# Substitutions in a minibinder against RaiA

The starting design was a 70-residue minibinder that laid two helices against a largely helical surface of the ribosome-associated translation inhibitor RaiA from Moritella. All structures here were computer models, and effects on binding were predicted from them, not measured.

Target sequence: MTFEITSKEIKVTAPMREKLAMKYAKLERFNIPMINPHVTITKDKNCIKKLEASIHLPQGQLLAVSEGEDLYAAITILGQKLERQLNKYSDKHAAHSSGKEQCRAGVISGEELPDEKVSDDELEVAEY

Starting binder: SLRRMLRRAQRIAERVRRTMSPILRRIMEEGARLGGEFERRADRLEDAYFAFQNFMDSLIELLEERIAAQ

Structure prediction before any mutation:
Amino acid sequence: MTFEITSKEIKVTAPMREKLAMKYAKLERFNIPMINPHVTITKDKNCIKKLEASIHLPQGQLLAVSEGEDLYAAITILGQKLERQLNKYSDKHAAHSSGKEQCRAGVISGEELPDEKVSDDELEVAEY
Amino acid sequence: SLRRMLRRAQRIAERVRRTMSPILRRIMEEGARLGGEFERRADRLEDAYFAFQNFMDSLIELLEERIAAQ
């Protein structure tokens, strides 16, 4: 099983599909069920390629975006982002269930999750 | 001719892909299992392989554009 690919303005070549499949295979090594893995490829007016990936998980979702003039480099970045997110998902769910016994304060869990969107950004302030 | 160059480029890209893809997949699988330096070297080989395929995609696109412009 691998990503379903949607592309409007770019011919998706066999090597492009192959690279995406190899990135998907690295995610499969986490042994976490992945549902409806999808990548959308678009190109803007400046010839910048944009990749948007979506994968549903049992208790969450992976969403990542990468851009660049070199589609193959953008696929590498996309895979790295998905892998980082899946690591975080795996760590939270392993810690959640490893004790068998969840603390009653488990309600806090939701807030830790979105560290990506936060911003820490001193870094994110430049997202413009 | 441009069409002969296009066909040759396509055949080379396909032959390299068919030949090297199984080998690369096996190396990437071992790299993920072993980790460490072997995994980093496997990642570099993957990058080199796809840099080659990117070059071939660009060459083929250029030839197709030149043929279409005749």

On the binder's first helix, Arg17 rested against target Ala14 and Pro15, Ser21 hydrogen-bonded to Glu18, Leu24 touched Met22, and Ala32 met Arg29. On the second helix, Asp43 and Glu46 formed salt bridges with target Lys26 and Lys23, respectively. Binder Tyr49 engaged target Glu18, while Phe50 lay among Glu18, Lys19, Met22 and Tyr72. Farther along, binder Gln53 touched target Pro15, and Asn54 and Asp57 met Tyr72.

## Alanine 13 to tyrosine

The first candidate changed binder Ala13, which had no stable contact with the target. With tyrosine present, the binder's hold was predicted to loosen greatly. The complex could not be modelled with confidence, so no specific contact explained the loss.

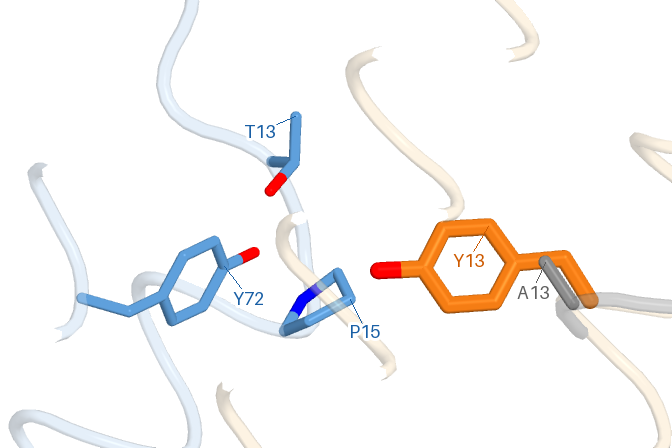
Alanine 13 (gray) to tyrosine (orange), overlaid on the earlier pose, with target Thr13, Pro15 and Tyr72 in blue. In every panel, a dashed line is a polar contact in that particular model; the discussion ignores those that don't recur across predictions.

## Glutamine 53 to phenylalanine

Binder Gln53 lay against target Pro15. Phenylalanine was a predicted gain for binding and was carried forward. The ring touched both Pro15 and Tyr72, probably suiting their nonpolar surfaces better than an amide did. Elsewhere, binder Asn54 reached target Asp70 and binder Glu61 paired with target Lys43, while Leu24 left target Met22.

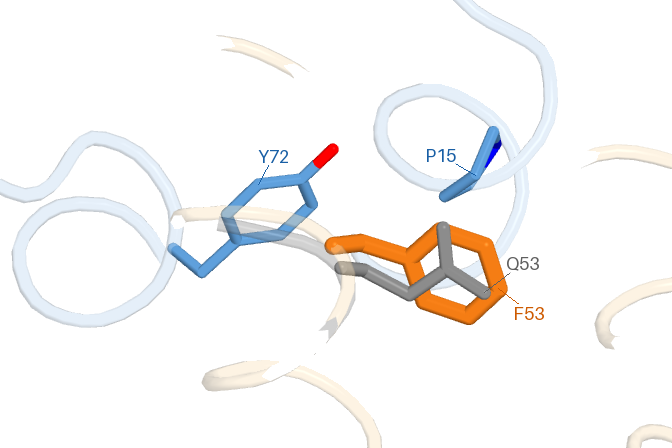
Glutamine 53 to phenylalanine beside target Pro15 and Tyr72, with the old binder overlaid on the new pose.

## Aspartate 57 to glutamate

Binder Asp57 touched target Tyr72 and hydrogen-bonded to it. Glutamate, placed in the best design so far, shifted predicted binding favorably and was kept alongside Phe53. It made hydrogen bonds and close contact with both Thr13 and Tyr72 of the target, although binder Asn54 lost target Asp70. The extra methylene probably let the carboxylate reach both partners.

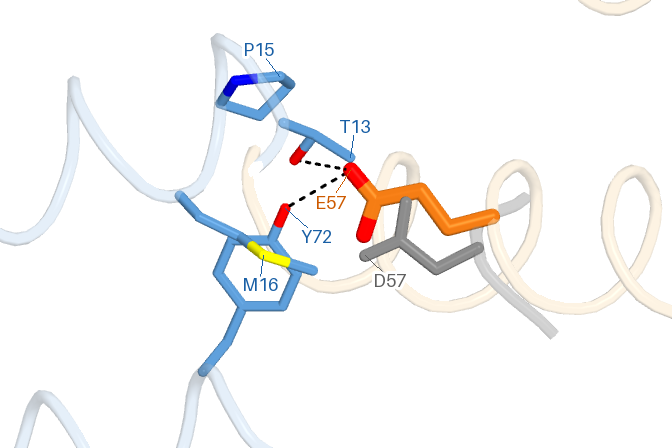
Aspartate 57 to glutamate, with target Thr13, Pro15, Met16 and Tyr72.

## Glutamate 57 to arginine

Binder Glu57 now bridged target Thr13 and Tyr72. With arginine in its place, the modelled hold loosened sharply. The bridge disappeared and the pose moved, leaving Arg57 near target Lys49, where like charges may have repelled. A new salt bridge from binder Arg17 to target Glu18 apparently could not compensate.

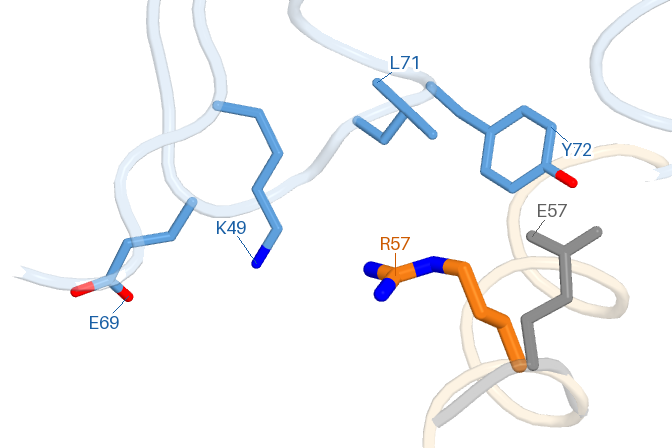
Glutamate 57 to arginine near target Lys49, Glu69, Leu71 and Tyr72, with the old binder overlaid on the new pose.

## Glutamate 57 to histidine

This candidate exchanged the same bridge to target Thr13 and Tyr72 for an imidazole ring. The substitution was a large predicted loss. His57 found no lasting partner, and binder Tyr49 stopped resting against target Glu18. Histidine can form hydrogen bonds, but presumably lacked the reach or charge needed here.

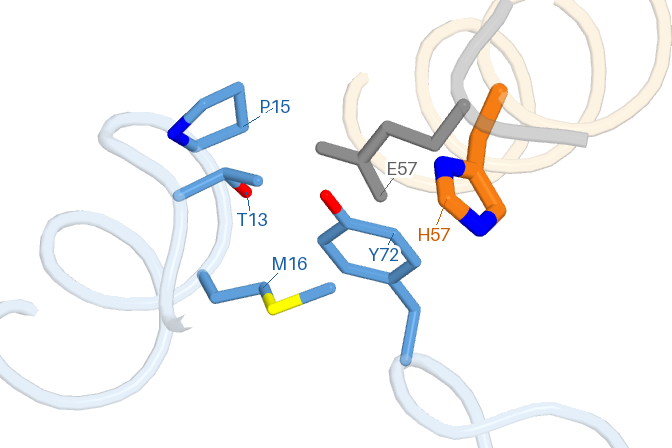
Glutamate 57 to histidine, with target Thr13, Pro15, Met16 and Tyr72.

## Serine 21 to leucine

Ser21, on the binder's first helix, hydrogen-bonded to target Glu18. Leucine left predicted binding about where it was and was not kept. It leaned on Glu18 instead, while binder Tyr49 lost its own packing there. The new nonpolar contact may have roughly offset what was given up.

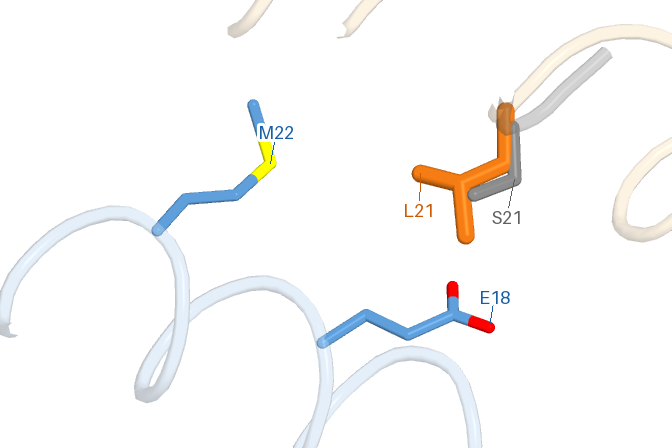
Serine 21 to leucine, with target Glu18 and Met22.

## Arginine 8 to leucine

Arg8, early in the binder's first helix, had no consistent target partner. With leucine present, the computed hold stayed about the same, and arginine was retained. Leucine made no lasting contact either, probably because the position lay too far from the interface.

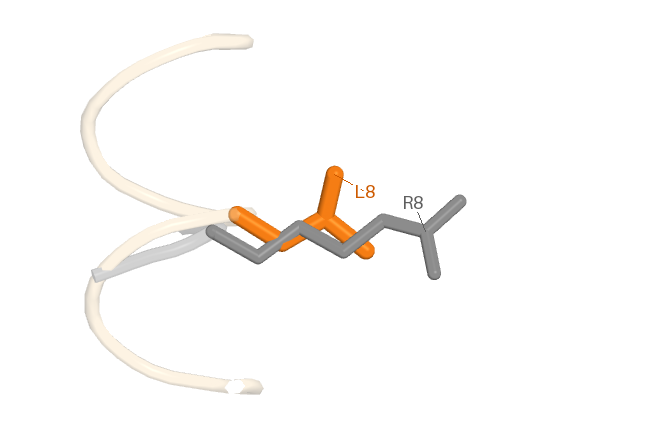
Arginine 8 to leucine, with no target residue near enough to show.

## Tyrosine 49 to glutamine

Tyr49, on the binder's second helix, lay against target Glu18 and hydrogen-bonded to it. Glutamine was a large loss for predicted binding. It kept neither interaction, although binder Arg17 gained a salt bridge to Glu18. The shorter, more flexible side chain likely could not replace the ring's reach and surface.

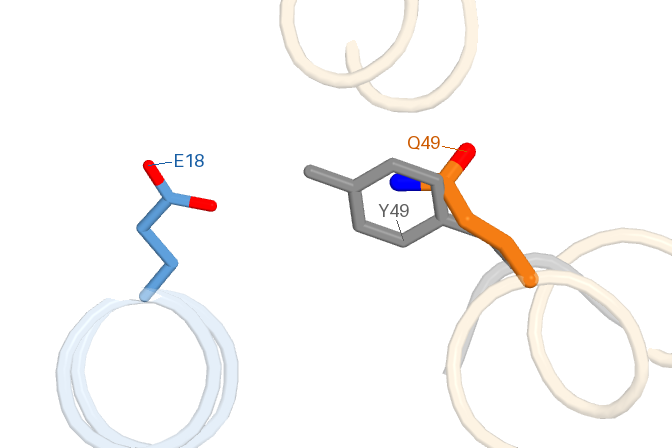
Tyrosine 49 to glutamine, with target Glu18.

## Glutamate 46 to arginine

Binder Glu46, initially paired with target Lys23, rested against target Met22 in the best design so far. Arginine shifted predicted binding very unfavorably. No reliable pose emerged, leaving the cause uncertain, but a positive charge near target Lys19, Lys23 and Lys26 could have been repelled.

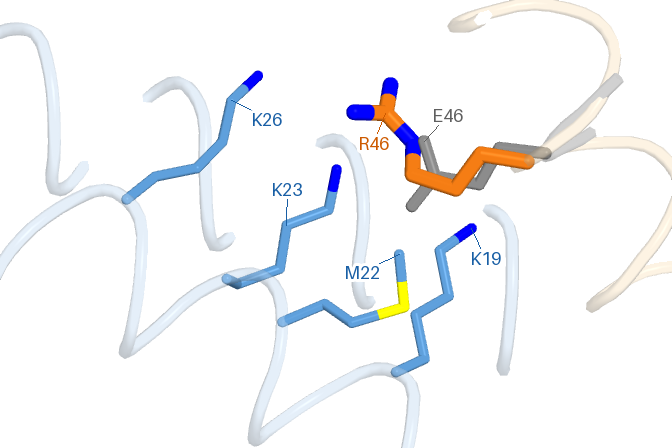
Glutamate 46 to arginine, overlaid on the earlier pose, with target Lys19, Met22, Lys23 and Lys26.

## Glutamate 57 to tyrosine

Binder Glu57 still hydrogen-bonded to target Thr13 and Tyr72. With tyrosine there, the hold was predicted to weaken greatly. The ring settled against target Thr13 and Pro15 without those bonds, and binder Phe53 lost contact with Tyr72. Added surface seemed a poor replacement for the carboxylate.

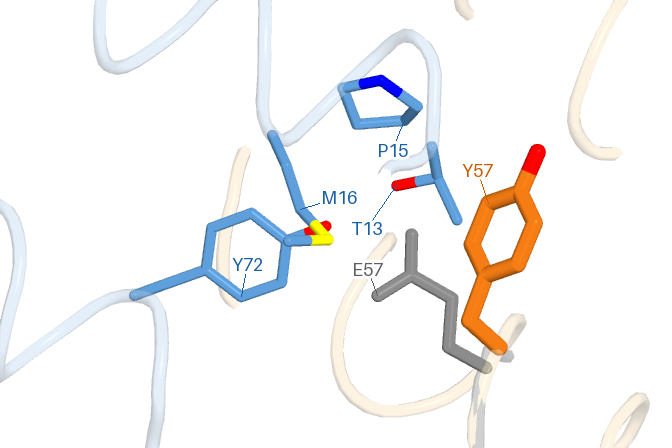
Glutamate 57 to tyrosine, with target Thr13, Pro15, Met16 and Tyr72.

## Alanine 32 to tyrosine

Ala32, on the binder's first helix, only grazed target Arg29 at this stage. Tyrosine was about neutral for predicted binding and was not adopted. It lay against target Lys26 and Arg29, but contact with such flexible side chains may have been worth little.

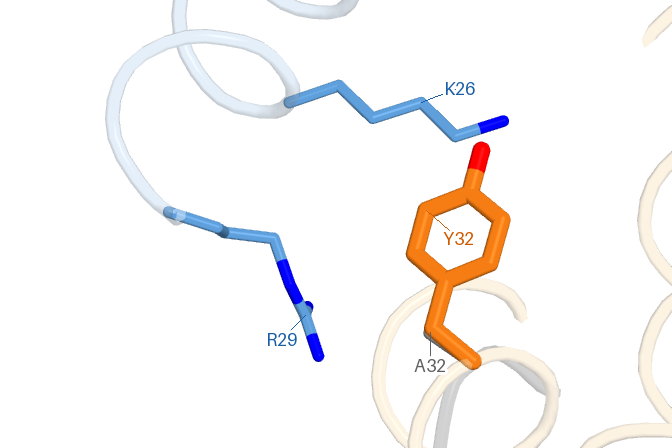
Alanine 32 to tyrosine, with target Lys26 and Arg29.

## Glutamate 57 to phenylalanine

This candidate replaced binder Glu57, the partner of target Thr13 and Tyr72, with a nonpolar ring. Computed binding shifted far in the unfavorable direction. Phe57 touched target Thr13 and Pro15, while binder Phe50 lost target Glu18. As with tyrosine, the missing hydrogen bonds were the likely cost.

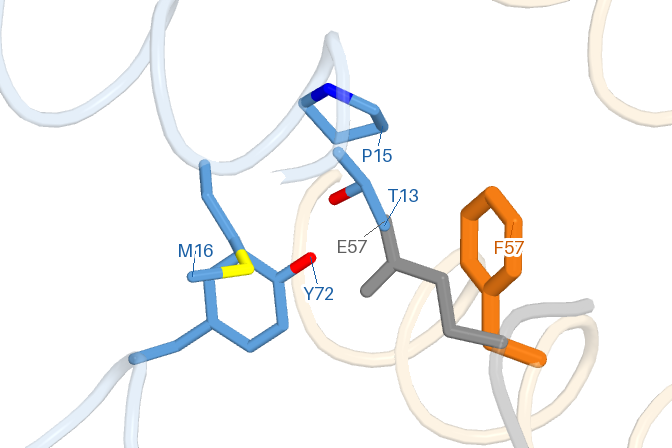
Glutamate 57 to phenylalanine, with target Thr13, Pro15, Met16 and Tyr72.

## Arginine 17 to phenylalanine

Arg17, on the binder's first helix, rested on target Ala14 and Pro15. With phenylalanine present, the predicted hold tightened, and the substitution joined Phe53 and Glu57. The ring kept both contacts and added target Glu18, while binder Met28 reached target Met22. Binder Ser21 and Tyr49 both let go of Glu18. Covering the small nonpolar patch with a ring plausibly outweighed those lost hydrogen bonds.

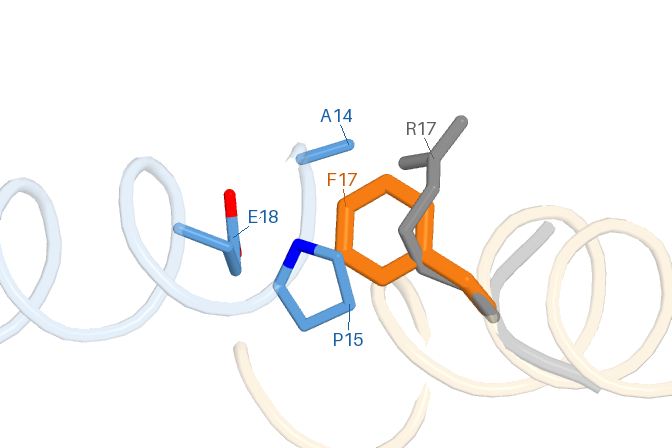
Arginine 17 to phenylalanine, with target Ala14, Pro15 and Glu18.

## Methionine 28 to lysine

Met28, on the binder's first helix, now touched target Met22. Lysine was essentially neutral in the prediction and was not kept. It also lay against Met22, suggesting that its hydrocarbon stem could stand in for methionine.

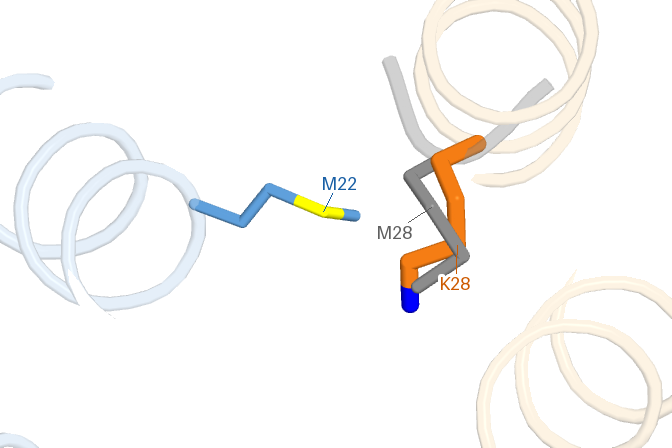
Methionine 28 to lysine, with target Met22.

## Asparagine 54 to serine

Asn54, on the binder's second helix, sat against target Tyr72. Serine, placed in the best design so far, left modelled binding roughly unchanged and was set aside. It still touched Tyr72 and hydrogen-bonded to target Asp70. Binder Asp43 also paired with target Lys26, and binder Asp47 with target Lys19 and Thr76. These polar contacts may have only repaid the cost of displacing water.

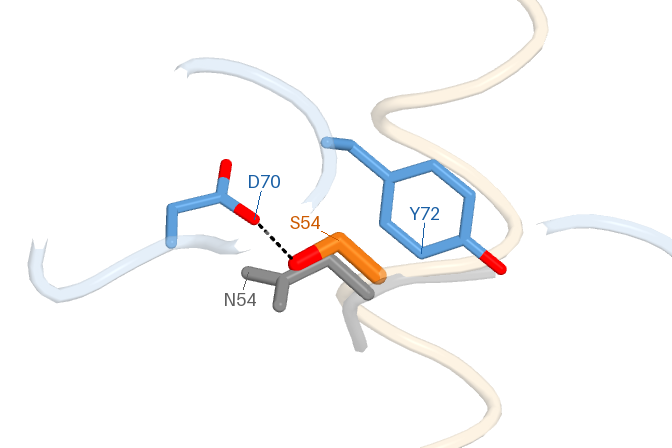
Asparagine 54 to serine, with target Asp70 and Tyr72.

## Glutamate 57 to leucine

Binder Glu57 continued to link target Thr13 and Tyr72. With leucine substituted, the predicted hold became far looser. Leu57 merely brushed target Met16, and binder Met28 and Asn54 lost their contacts with target Met22 and Tyr72. New salt bridges from binder Glu39, Asp43 and Asp47 to target Arg29, Lys26 and Lys19 apparently did not make up for the missing link.

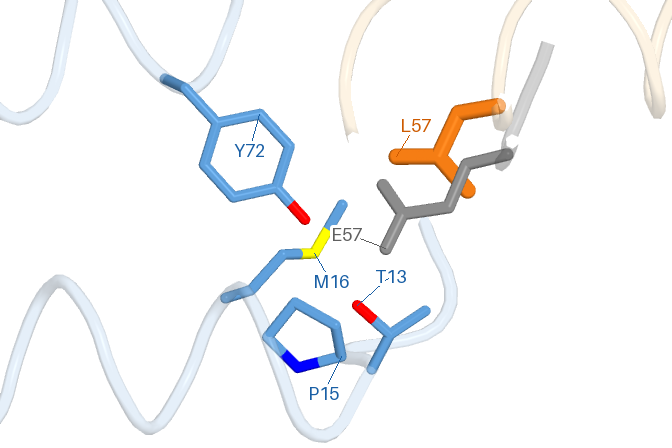
Glutamate 57 to leucine, with target Thr13, Pro15, Met16 and Tyr72.

## Glutamate 29 to phenylalanine

Glu29, on the binder's first helix, made only glancing contact with target Arg29. Phenylalanine was about neutral for computed binding and was not carried forward. It rested on Arg29 and formed a hydrogen bond involving the backbone, suggesting again that extra contact at this edge counted for little.

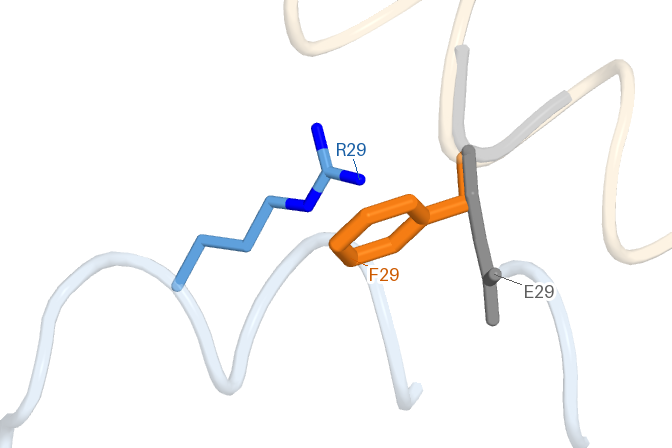
Glutamate 29 to phenylalanine, with target Arg29.

## The final design

The best design combined arginine 17 to phenylalanine, glutamine 53 to phenylalanine and aspartate 57 to glutamate. It was predicted to bind far better than the start, and its interface was modelled with confidence.

Final binder: SLRRMLRRAQRIAERVFRTMSPILRRIMEEGARLGGEFERRADRLEDAYFAFFNFMESLIELLEERIAAQ

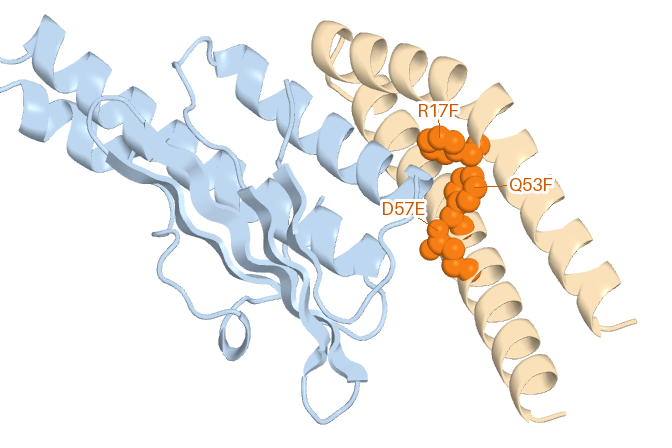
The final complex, with the target pale blue, the binder pale orange and the substituted side chains as orange spheres.

## What RaiA wanted from a binder

The predictions favored aromatic rings around target Pro15, with binder Phe17 also covering Ala14 and Glu18, and Phe53 extending to Tyr72. Binder Phe50, never varied, spanned target Pro15, Glu18, Lys19, Met22 and Tyr72. In the final model, binder Leu24 and Met28 flanked target Met22, Arg25 paired with target Glu18, and Asn54 touched target Tyr72.

They also favored glutamate at binder position 57, hydrogen-bonded to target Thr13 and Tyr72. Aspartate did less well, and the basic, aromatic and aliphatic replacements all did far worse. Glutamate was likewise preferred to arginine at position 46, facing target Lys23. Tyrosine was preferred to glutamine at 49, although that comparison preceded Phe17 and the loss of Tyr49's contacts.

The predictions argued against disturbing either glutamate or placing a bulky tyrosine at binder position 13. The substitutions tried at 8, 21, 28, 29, 32 and 54 brought no clear predicted benefit, even when they added contacts.